# Fitting a nanobody to signal peptidase I

How do you bind a surface that is greasy in one place, charged next door, and edged with polar loops? Hydrophobic side chains need partners of the right shape, and any polar group that gives up its water needs something in return. That is the problem posed by this site on signal peptidase I from Acidithiobacillus ferrooxidans.

Here is the target sequence: MHYGISIDPQYESCLPWSNFLVHYEQPKTLHVGELVLFHYHKEDVITKGDKPILVVKYVAALPGDTIRIQKDGSVWIDGKYWGKRWLIPWAQMKHLKILQPGTYTVQKGHVLMMGTTTGSYDGRYWGTVPDQNILGRAWVL

And here is our starting nanobody: EVQLVESGGGVVQPGGSLRLSCVASRISGRLILVAWYRQTPGNQRDWLATISIFNVTHYADSVKGRFTVSRDNAKNTVYLQMNSLRPEDTALYYCRDEIRGYWGQGTLVTVSS

The predicted pose of the binder on its target:
């Protein structure tokens, strides 16, 4: 059993909190609404390269769930409105990954991760991540 | 306090191989997420590879296929196997604890004929 404190590693606030207790263990079962620390590999602006970064975000969708991204930027998970993609102009300026509008099903071994602030660059833009990238469950301090 | 010590640097010919080690003291606790970096004079440290306590690995495009990161949890040690070395791989190599932000002191790798 391994615990540690992690300060929000993101360079922009993606959640209303910045200090977390982390239990470093691969979760055997994930649930929507859990807060997790994970590392993900994405295109360049956050890390100046392809270096994985550490983030804390909510589990928003699990294998078999359907994500619908509409042209107006709205995001729907299993027919329920989740929110909007506020960062399209910023992501375009930074040449970051932007998932095209459409309907996507979360694949086995993957998870959709979402923050709750308008400044969150997350799964609504870069899609799902491998669940093996999860380092542990987190709780707000 | 985390203490990391790199070793295994040296001089090799182009095409050669080296294995670097990054050892953490037992007092440092378990290494949750460790990365390797390298630095040439006048430049920022470049990320090379990352390995988690769960053996999840990622590599920079410049070293993918040539470098392999691995770990031995019993020895609290992370390794960087470097194959097919080129003169441009000449650098000071560092390991870093990515959770706590601590760096090792570095080990020099020189690739020259």

Every structure and binding outcome we discuss is a prediction from a modeled complex of the two proteins, with nothing measured. Residues are numbered sequentially along each chain, without an antibody numbering scheme.

At the start, the binder's Leu33, in CDR1, rests against the target's His39 and Leu54. Its Phe54, in CDR2, meets target Glu25, Gln26 and Leu135. In CDR3, Ile99 touches target Tyr24 and Leu54, while Glu98 pairs with target Lys51. We compare each mutant with the best design so far, which I call the incumbent.

## 1. Isoleucine in place of Leu33

We begin in CDR1, with isoleucine in place of Leu33, and the mutant ranks far lower. Leucine lies against His39 and Leu54, both on strands of the target, but with isoleucine no reliable pose emerges. The two side chains are isomers, so shape is the likely issue: isoleucine branches right beside the backbone, where it may fit poorly. We keep leucine.

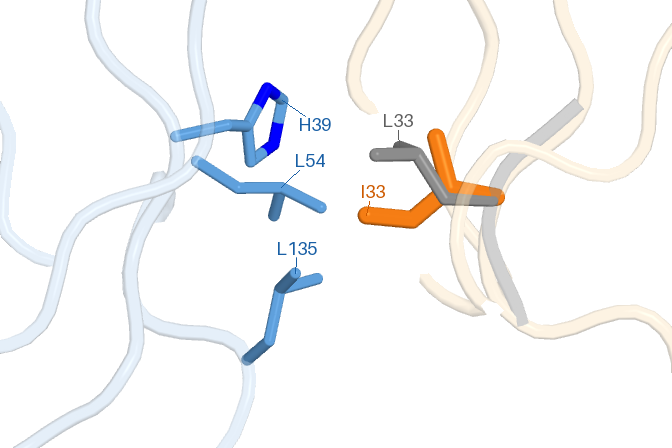
Isoleucine (orange) in place of Leu33 (gray), laid onto the earlier design's pose, with target His39, Leu54 and Leu135 in blue. In every panel, a dashed line is a polar contact in that particular model; the description keeps to bonds found in a majority of the models.

## 2. Leucine in place of Phe54

In CDR2, leucine in place of Phe54 is predicted to weaken binding sharply. The phenylalanine ring lies along target Glu25, Gln26 and Leu135, whereas the mutant cannot be placed with confidence. My inference is that a broad, flat ring covers this patch in a way that a smaller, branched side chain cannot. The incumbent stands.

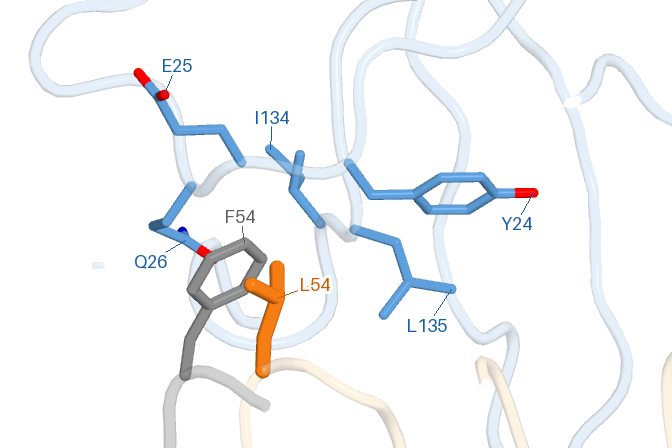
Leucine in place of binder Phe54, with target Glu25, Gln26 and Leu135.

## 3. Tryptophan in place of Leu33

With tryptophan in place of Leu33, the ranking is essentially unchanged. The indole keeps leucine's contacts with target His39 and Leu54 and also reaches target Pro52. So there is room for a large ring, although touching more of the target brings no evident gain. We stay with the starting design.

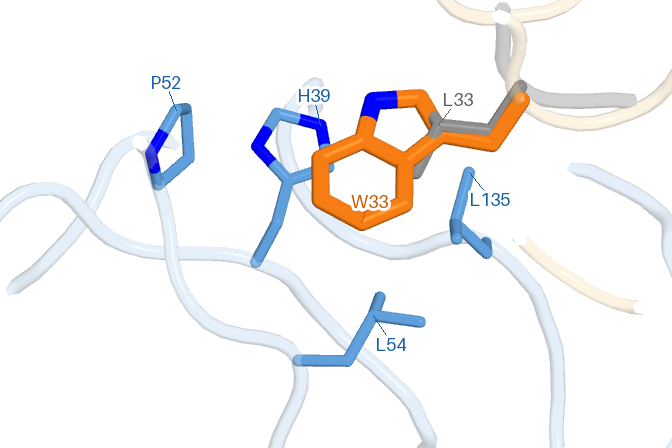
Tryptophan in place of binder Leu33, with target His39, Pro52 and Leu54.

## 4. Tyrosine in place of Leu33

Tyrosine in place of Leu33 is predicted to strengthen binding. Like leucine, it sits against target His39 and Leu54, and it extends to target Leu135 as well. Compare that with tryptophan, whose extra reach goes toward Pro52. Where the ring lands seems to matter more than its size, and Leu135 offers a good nonpolar surface. This mutant becomes the incumbent.

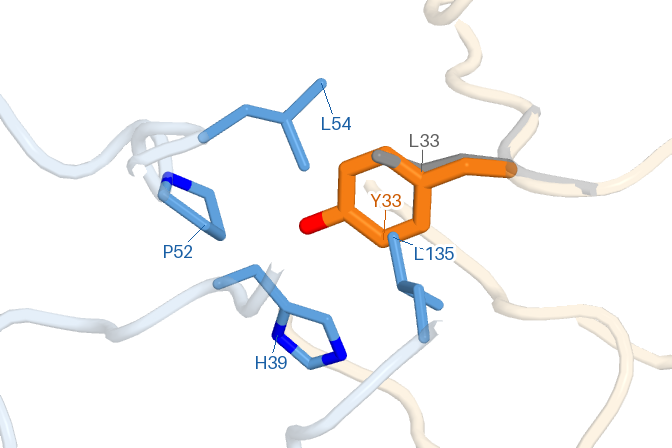
Tyrosine in place of binder Leu33, with the old binder laid onto the new pose beside target His39, Leu54 and Leu135.

## 5. Aspartate in place of Ile99

Moving to CDR3, aspartate in place of Ile99 ranks much worse. In the incumbent, isoleucine leans on the ring of target Tyr24. The mutant gives no trustworthy pose, but a carboxylate would probably pay heavily for shedding water beside an aromatic surface. Isoleucine stays.

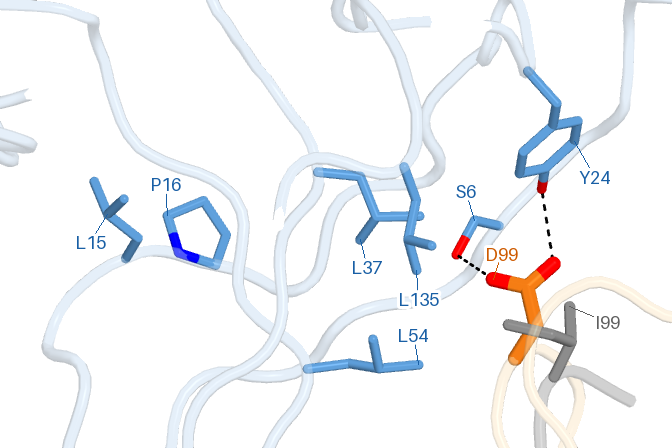
Aspartate in place of binder Ile99, with target Tyr24, Leu37 and Leu54.

## 6. Arginine in place of Ser52, phenylalanine in place of Ile53

Here two CDR2 changes arrive together, arginine in place of Ser52 and phenylalanine in place of Ile53, and the mutant ranks far lower. Ser52 only grazes target His39 and Leu135, and Ile53 just brushes target Tyr11. Both replacements are bulkier, and one adds a charge, so crowding is plausible. With no dependable pose and neither change tested alone, we cannot say which is responsible. Both are dropped.

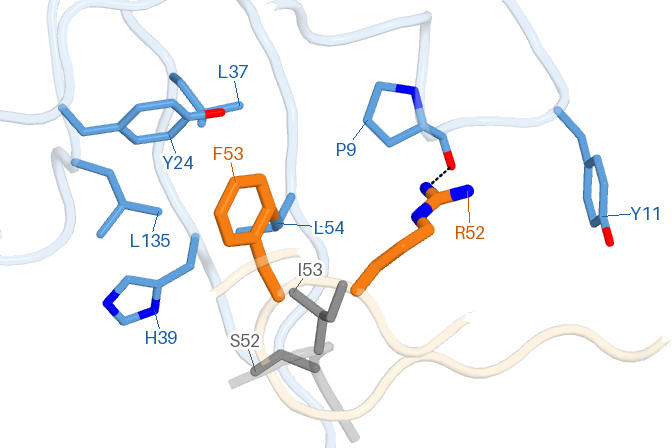
Arginine in place of binder Ser52 and phenylalanine in place of Ile53, with target Tyr11, His39 and Leu135.

## 7. Serine in place of Tyr33

Serine in place of Tyr33 is predicted to weaken binding greatly. We remove the ring that spans target His39, Leu54 and Leu135, and the binder's placement becomes uncertain. Serine has a hydroxyl too, but is presumably far too short to cover that surface. We hold on to tyrosine.

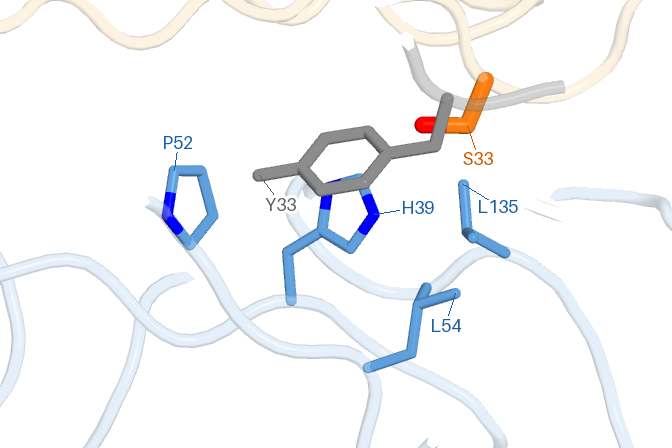
Serine in place of binder Tyr33, with target His39, Leu54 and Leu135.

## 8. Methionine in place of Tyr33

The mutant with methionine in place of Tyr33 ranks lower. Methionine still touches target His39 and Leu54 but misses Leu135, and a new contact between binder Thr50 and target Pro52 does not make up the difference. This supports the idea that tyrosine's advantage lies in reaching Leu135 with a rigid ring. The incumbent is unchanged.

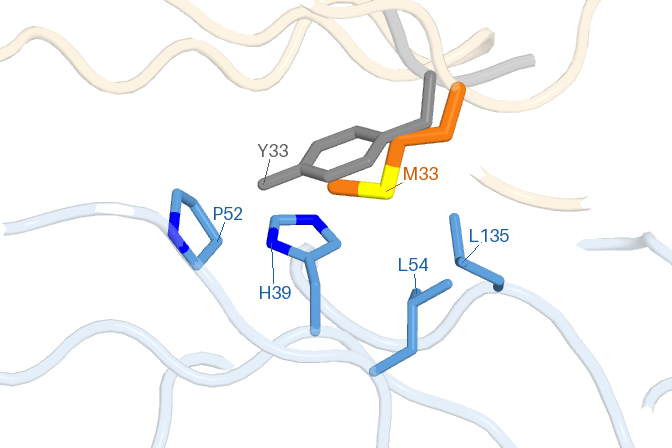
Methionine in place of binder Tyr33, with target His39, Pro52, Leu54 and Leu135.

## 9. Tyrosine in place of Phe54, glycine in place of Asn55

Back in CDR2, tyrosine in place of Phe54 together with glycine in place of Asn55 ranks far higher. The new ring keeps the packing against target Glu25, Gln26 and Leu135, and now Tyr54 also hydrogen-bonds to the backbone of those residues. A hydroxyl suits such a spot because it can both donate and accept hydrogen bonds. Farther along, binder His58 gains contact with target Glu43 and a hydrogen bond to target Asp44.

Binder position 55 makes no lasting contact before or after, though glycine may let the loop settle differently. Tyrosine offers the more visible explanation, but the result belongs to the pair. Both changes join Tyr33 in the new incumbent.

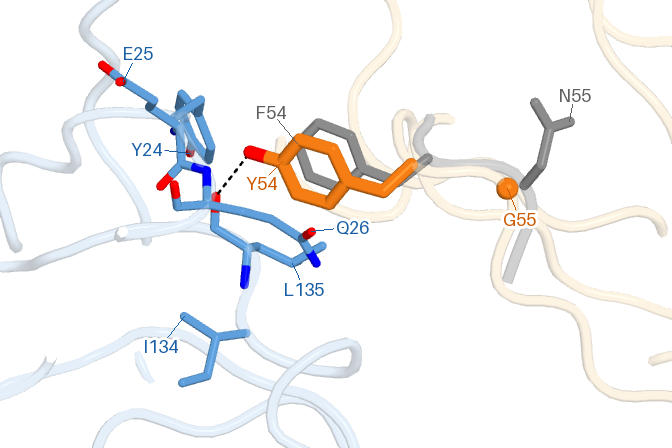
Tyrosine in place of binder Phe54 and glycine in place of Asn55, with target Glu25, Gln26 and Leu135.

## 10. Leucine in place of Tyr54, asparagine in place of Arg96

Leucine in place of Tyr54, combined with asparagine in place of Arg96 in CDR3, is predicted to weaken binding substantially. Leucine touches target Gln26 and Gln132, giving up the backbone hydrogen bonds and the packing against Glu25 and Leu135. Binder His58 lets go of target Glu43 and Asp44, and binder Asp61 loses a salt bridge to target Lys42.

Arg96 sits near target Lys51, so a neutral asparagine, which makes no steady contact, might relieve some repulsion. If it does, the benefit is hidden in this pair. Neither change is kept.

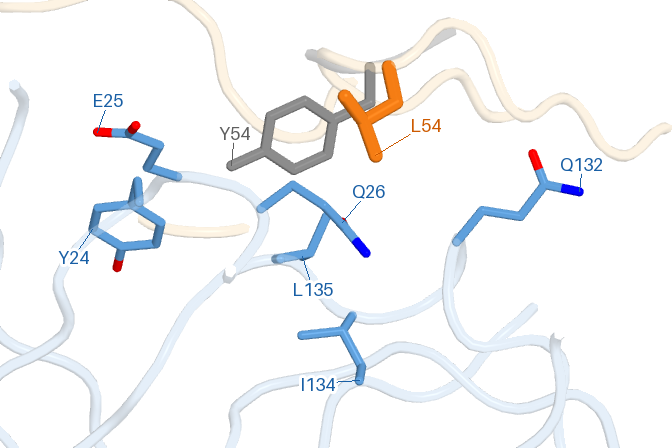
Leucine in place of binder Tyr54, with target Glu25, Gln26, Gln132 and Leu135.

## 11. Phenylalanine in place of both Ile32 and Tyr54

Now take phenylalanine in place of Ile32 and phenylalanine in place of Tyr54: the mutant ranks far worse. In CDR1, Phe32 keeps isoleucine's contact with target Tyr24 and adds target His2. Phe54 preserves the ring packing but cannot make tyrosine's hydrogen bonds, and binder His58 again parts from target Glu43 and Asp44. I suspect the missing hydroxyl, though the larger residue at 32 could also contribute. The incumbent remains.

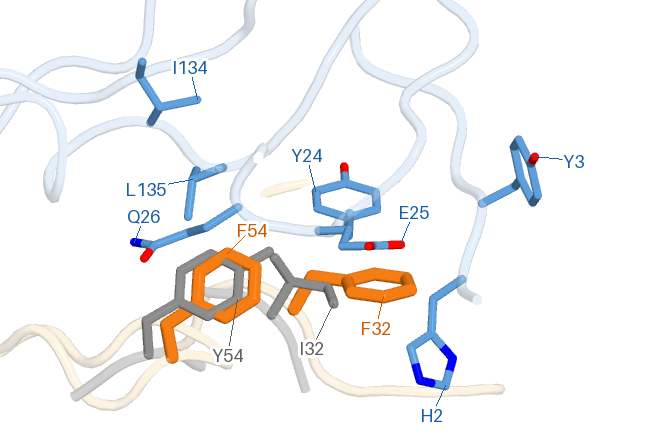
Phenylalanine in place of binder Ile32 and Tyr54, with target His2, Tyr24, Glu25, Gln26 and Leu135.

## 12. Alanine in place of Ile99

With alanine in place of Ile99, the design ranks much lower. Alanine still touches target Tyr24 and even adds a backbone hydrogen bond to it. Elsewhere, however, binder Tyr54 loses its hold on target Glu25, and binder His58 slips off target Glu43. Isoleucine's bulk may help seat the whole nanobody, so that trimming it is felt at a distance. We keep Ile99.

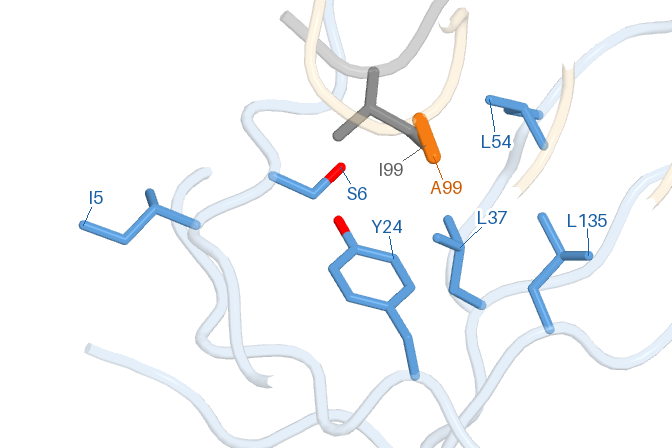
Alanine in place of binder Ile99, with target Tyr24, Leu37 and Leu54.

## 13. Alanine in place of Glu98

Next door, alanine in place of Glu98 is predicted to weaken binding. The salt bridge to target Lys51 disappears, leaving only a glancing contact with target Leu54. Tyr37, in the binder's framework, also loses its hydrogen bond to that lysine, which suggests that glutamate helps hold it in position. Binder Thr50 picks up target Pro52, but His58 loses target Glu43 and Asp44. Glutamate stays.

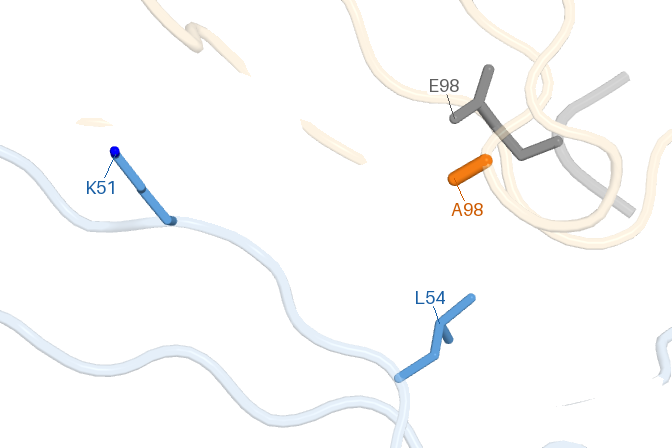
Alanine in place of binder Glu98, with target Lys51 and Leu54.

## 14. Serine in place of Tyr33, alongside Tyr54 and Gly55

Serine in place of Tyr33 comes up again, now in the current incumbent, and ranks worse. This time we can inspect the contacts: serine hydrogen-bonds to target His39 but gives up the ring's packing against His39, Leu54 and Leu135. Binder Val56 also leaves His39. Binder His58 trades target Glu43 and Asp44 for a hydrogen bond to target His41, and binder Thr50 meets target Pro52.

The penalty is milder than before, perhaps because the altered CDR2 helps hold the pose. Even so, we retain tyrosine.

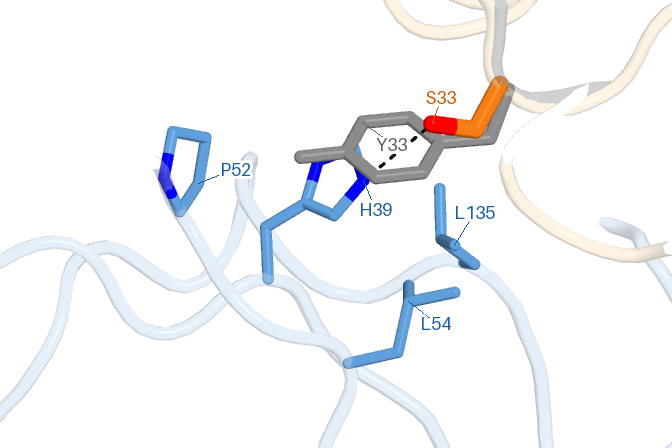
Serine in place of binder Tyr33, with target His39, Pro52, Leu54 and Leu135.

## 15. Leucine in place of Tyr33, phenylalanine in place of Tyr54

Leucine in place of Tyr33 and phenylalanine in place of Tyr54 together rank far lower. Leu33 falls short of target Leu135, and Phe54 packs without the backbone hydrogen bonds. The links from binder His58 to target Glu43 and Asp44 go too, as does the salt bridge from binder Asp61 to target Lys42. This mutant is simply the starting design plus Gly55, so the glycine alone appears unable to supply the incumbent's advantage. Both tyrosines stay.

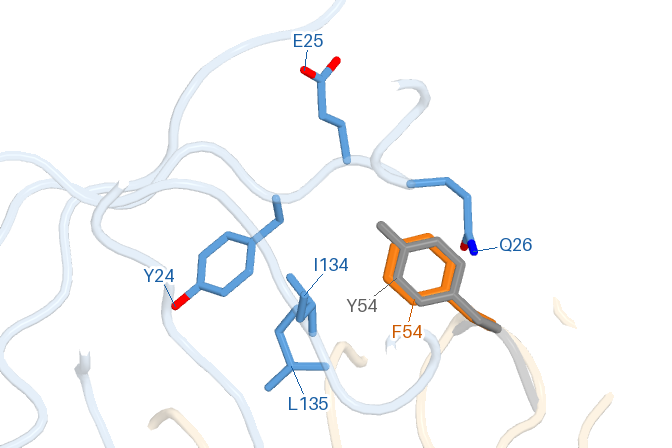
Phenylalanine in place of binder Tyr54, with target Glu25, Gln26 and Leu135.

## What this target asks of a binder

The best design overall is mutant 9, carrying tyrosine in place of Leu33, tyrosine in place of Phe54 and glycine in place of Asn55. It ranks far higher than the start, and its interface is predicted with moderate confidence.

Here is its sequence: EVQLVESGGGVVQPGGSLRLSCVASRISGRLIYVAWYRQTPGNQRDWLATISIYGVTHYADSVKGRFTVSRDNAKNTVYLQMNSLRPEDTALYYCRDEIRGYWGQGTLVTVSS

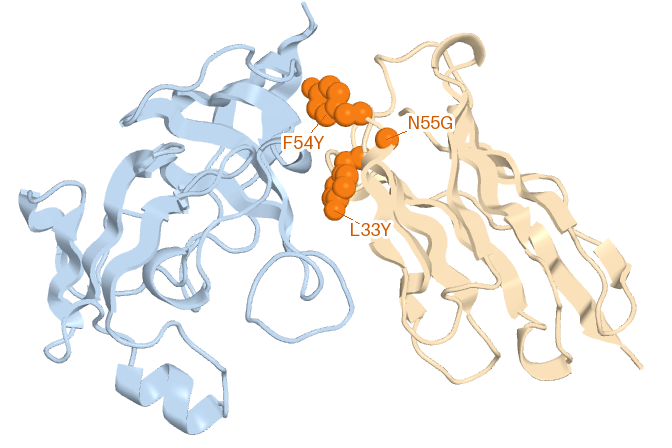
The whole final complex, with the target in pale blue, the binder in pale orange and the side chains that differ from the start as orange spheres.

So what do the predictions favor? At binder position 33, they favor a tyrosine that spans target His39, Leu54 and Leu135. At binder position 54, they favor a tyrosine that both packs and hydrogen-bonds to the backbone of target Glu25, Gln26 and Leu135, remembering that we only see it alongside Gly55. In CDR3, they favor isoleucine's hydrophobic bulk at 99, against target Tyr24, and an acidic residue at 98, facing target Lys51.

Around these sit contacts that no mutant tests directly. Binder Trp47 covers target Asp50, Lys51 and Pro52, while binder His58, Asp61 and Lys64 engage the target loop from His41 to Asp44.

The predictions argue against isoleucine, serine or methionine at binder position 33, leucine at 54, alanine or aspartate at 99, removing the carboxylate at 98, and enlarging 52 and 53 together. Above all, they favor hydrogen bonds that come on top of good packing over those gained at its expense.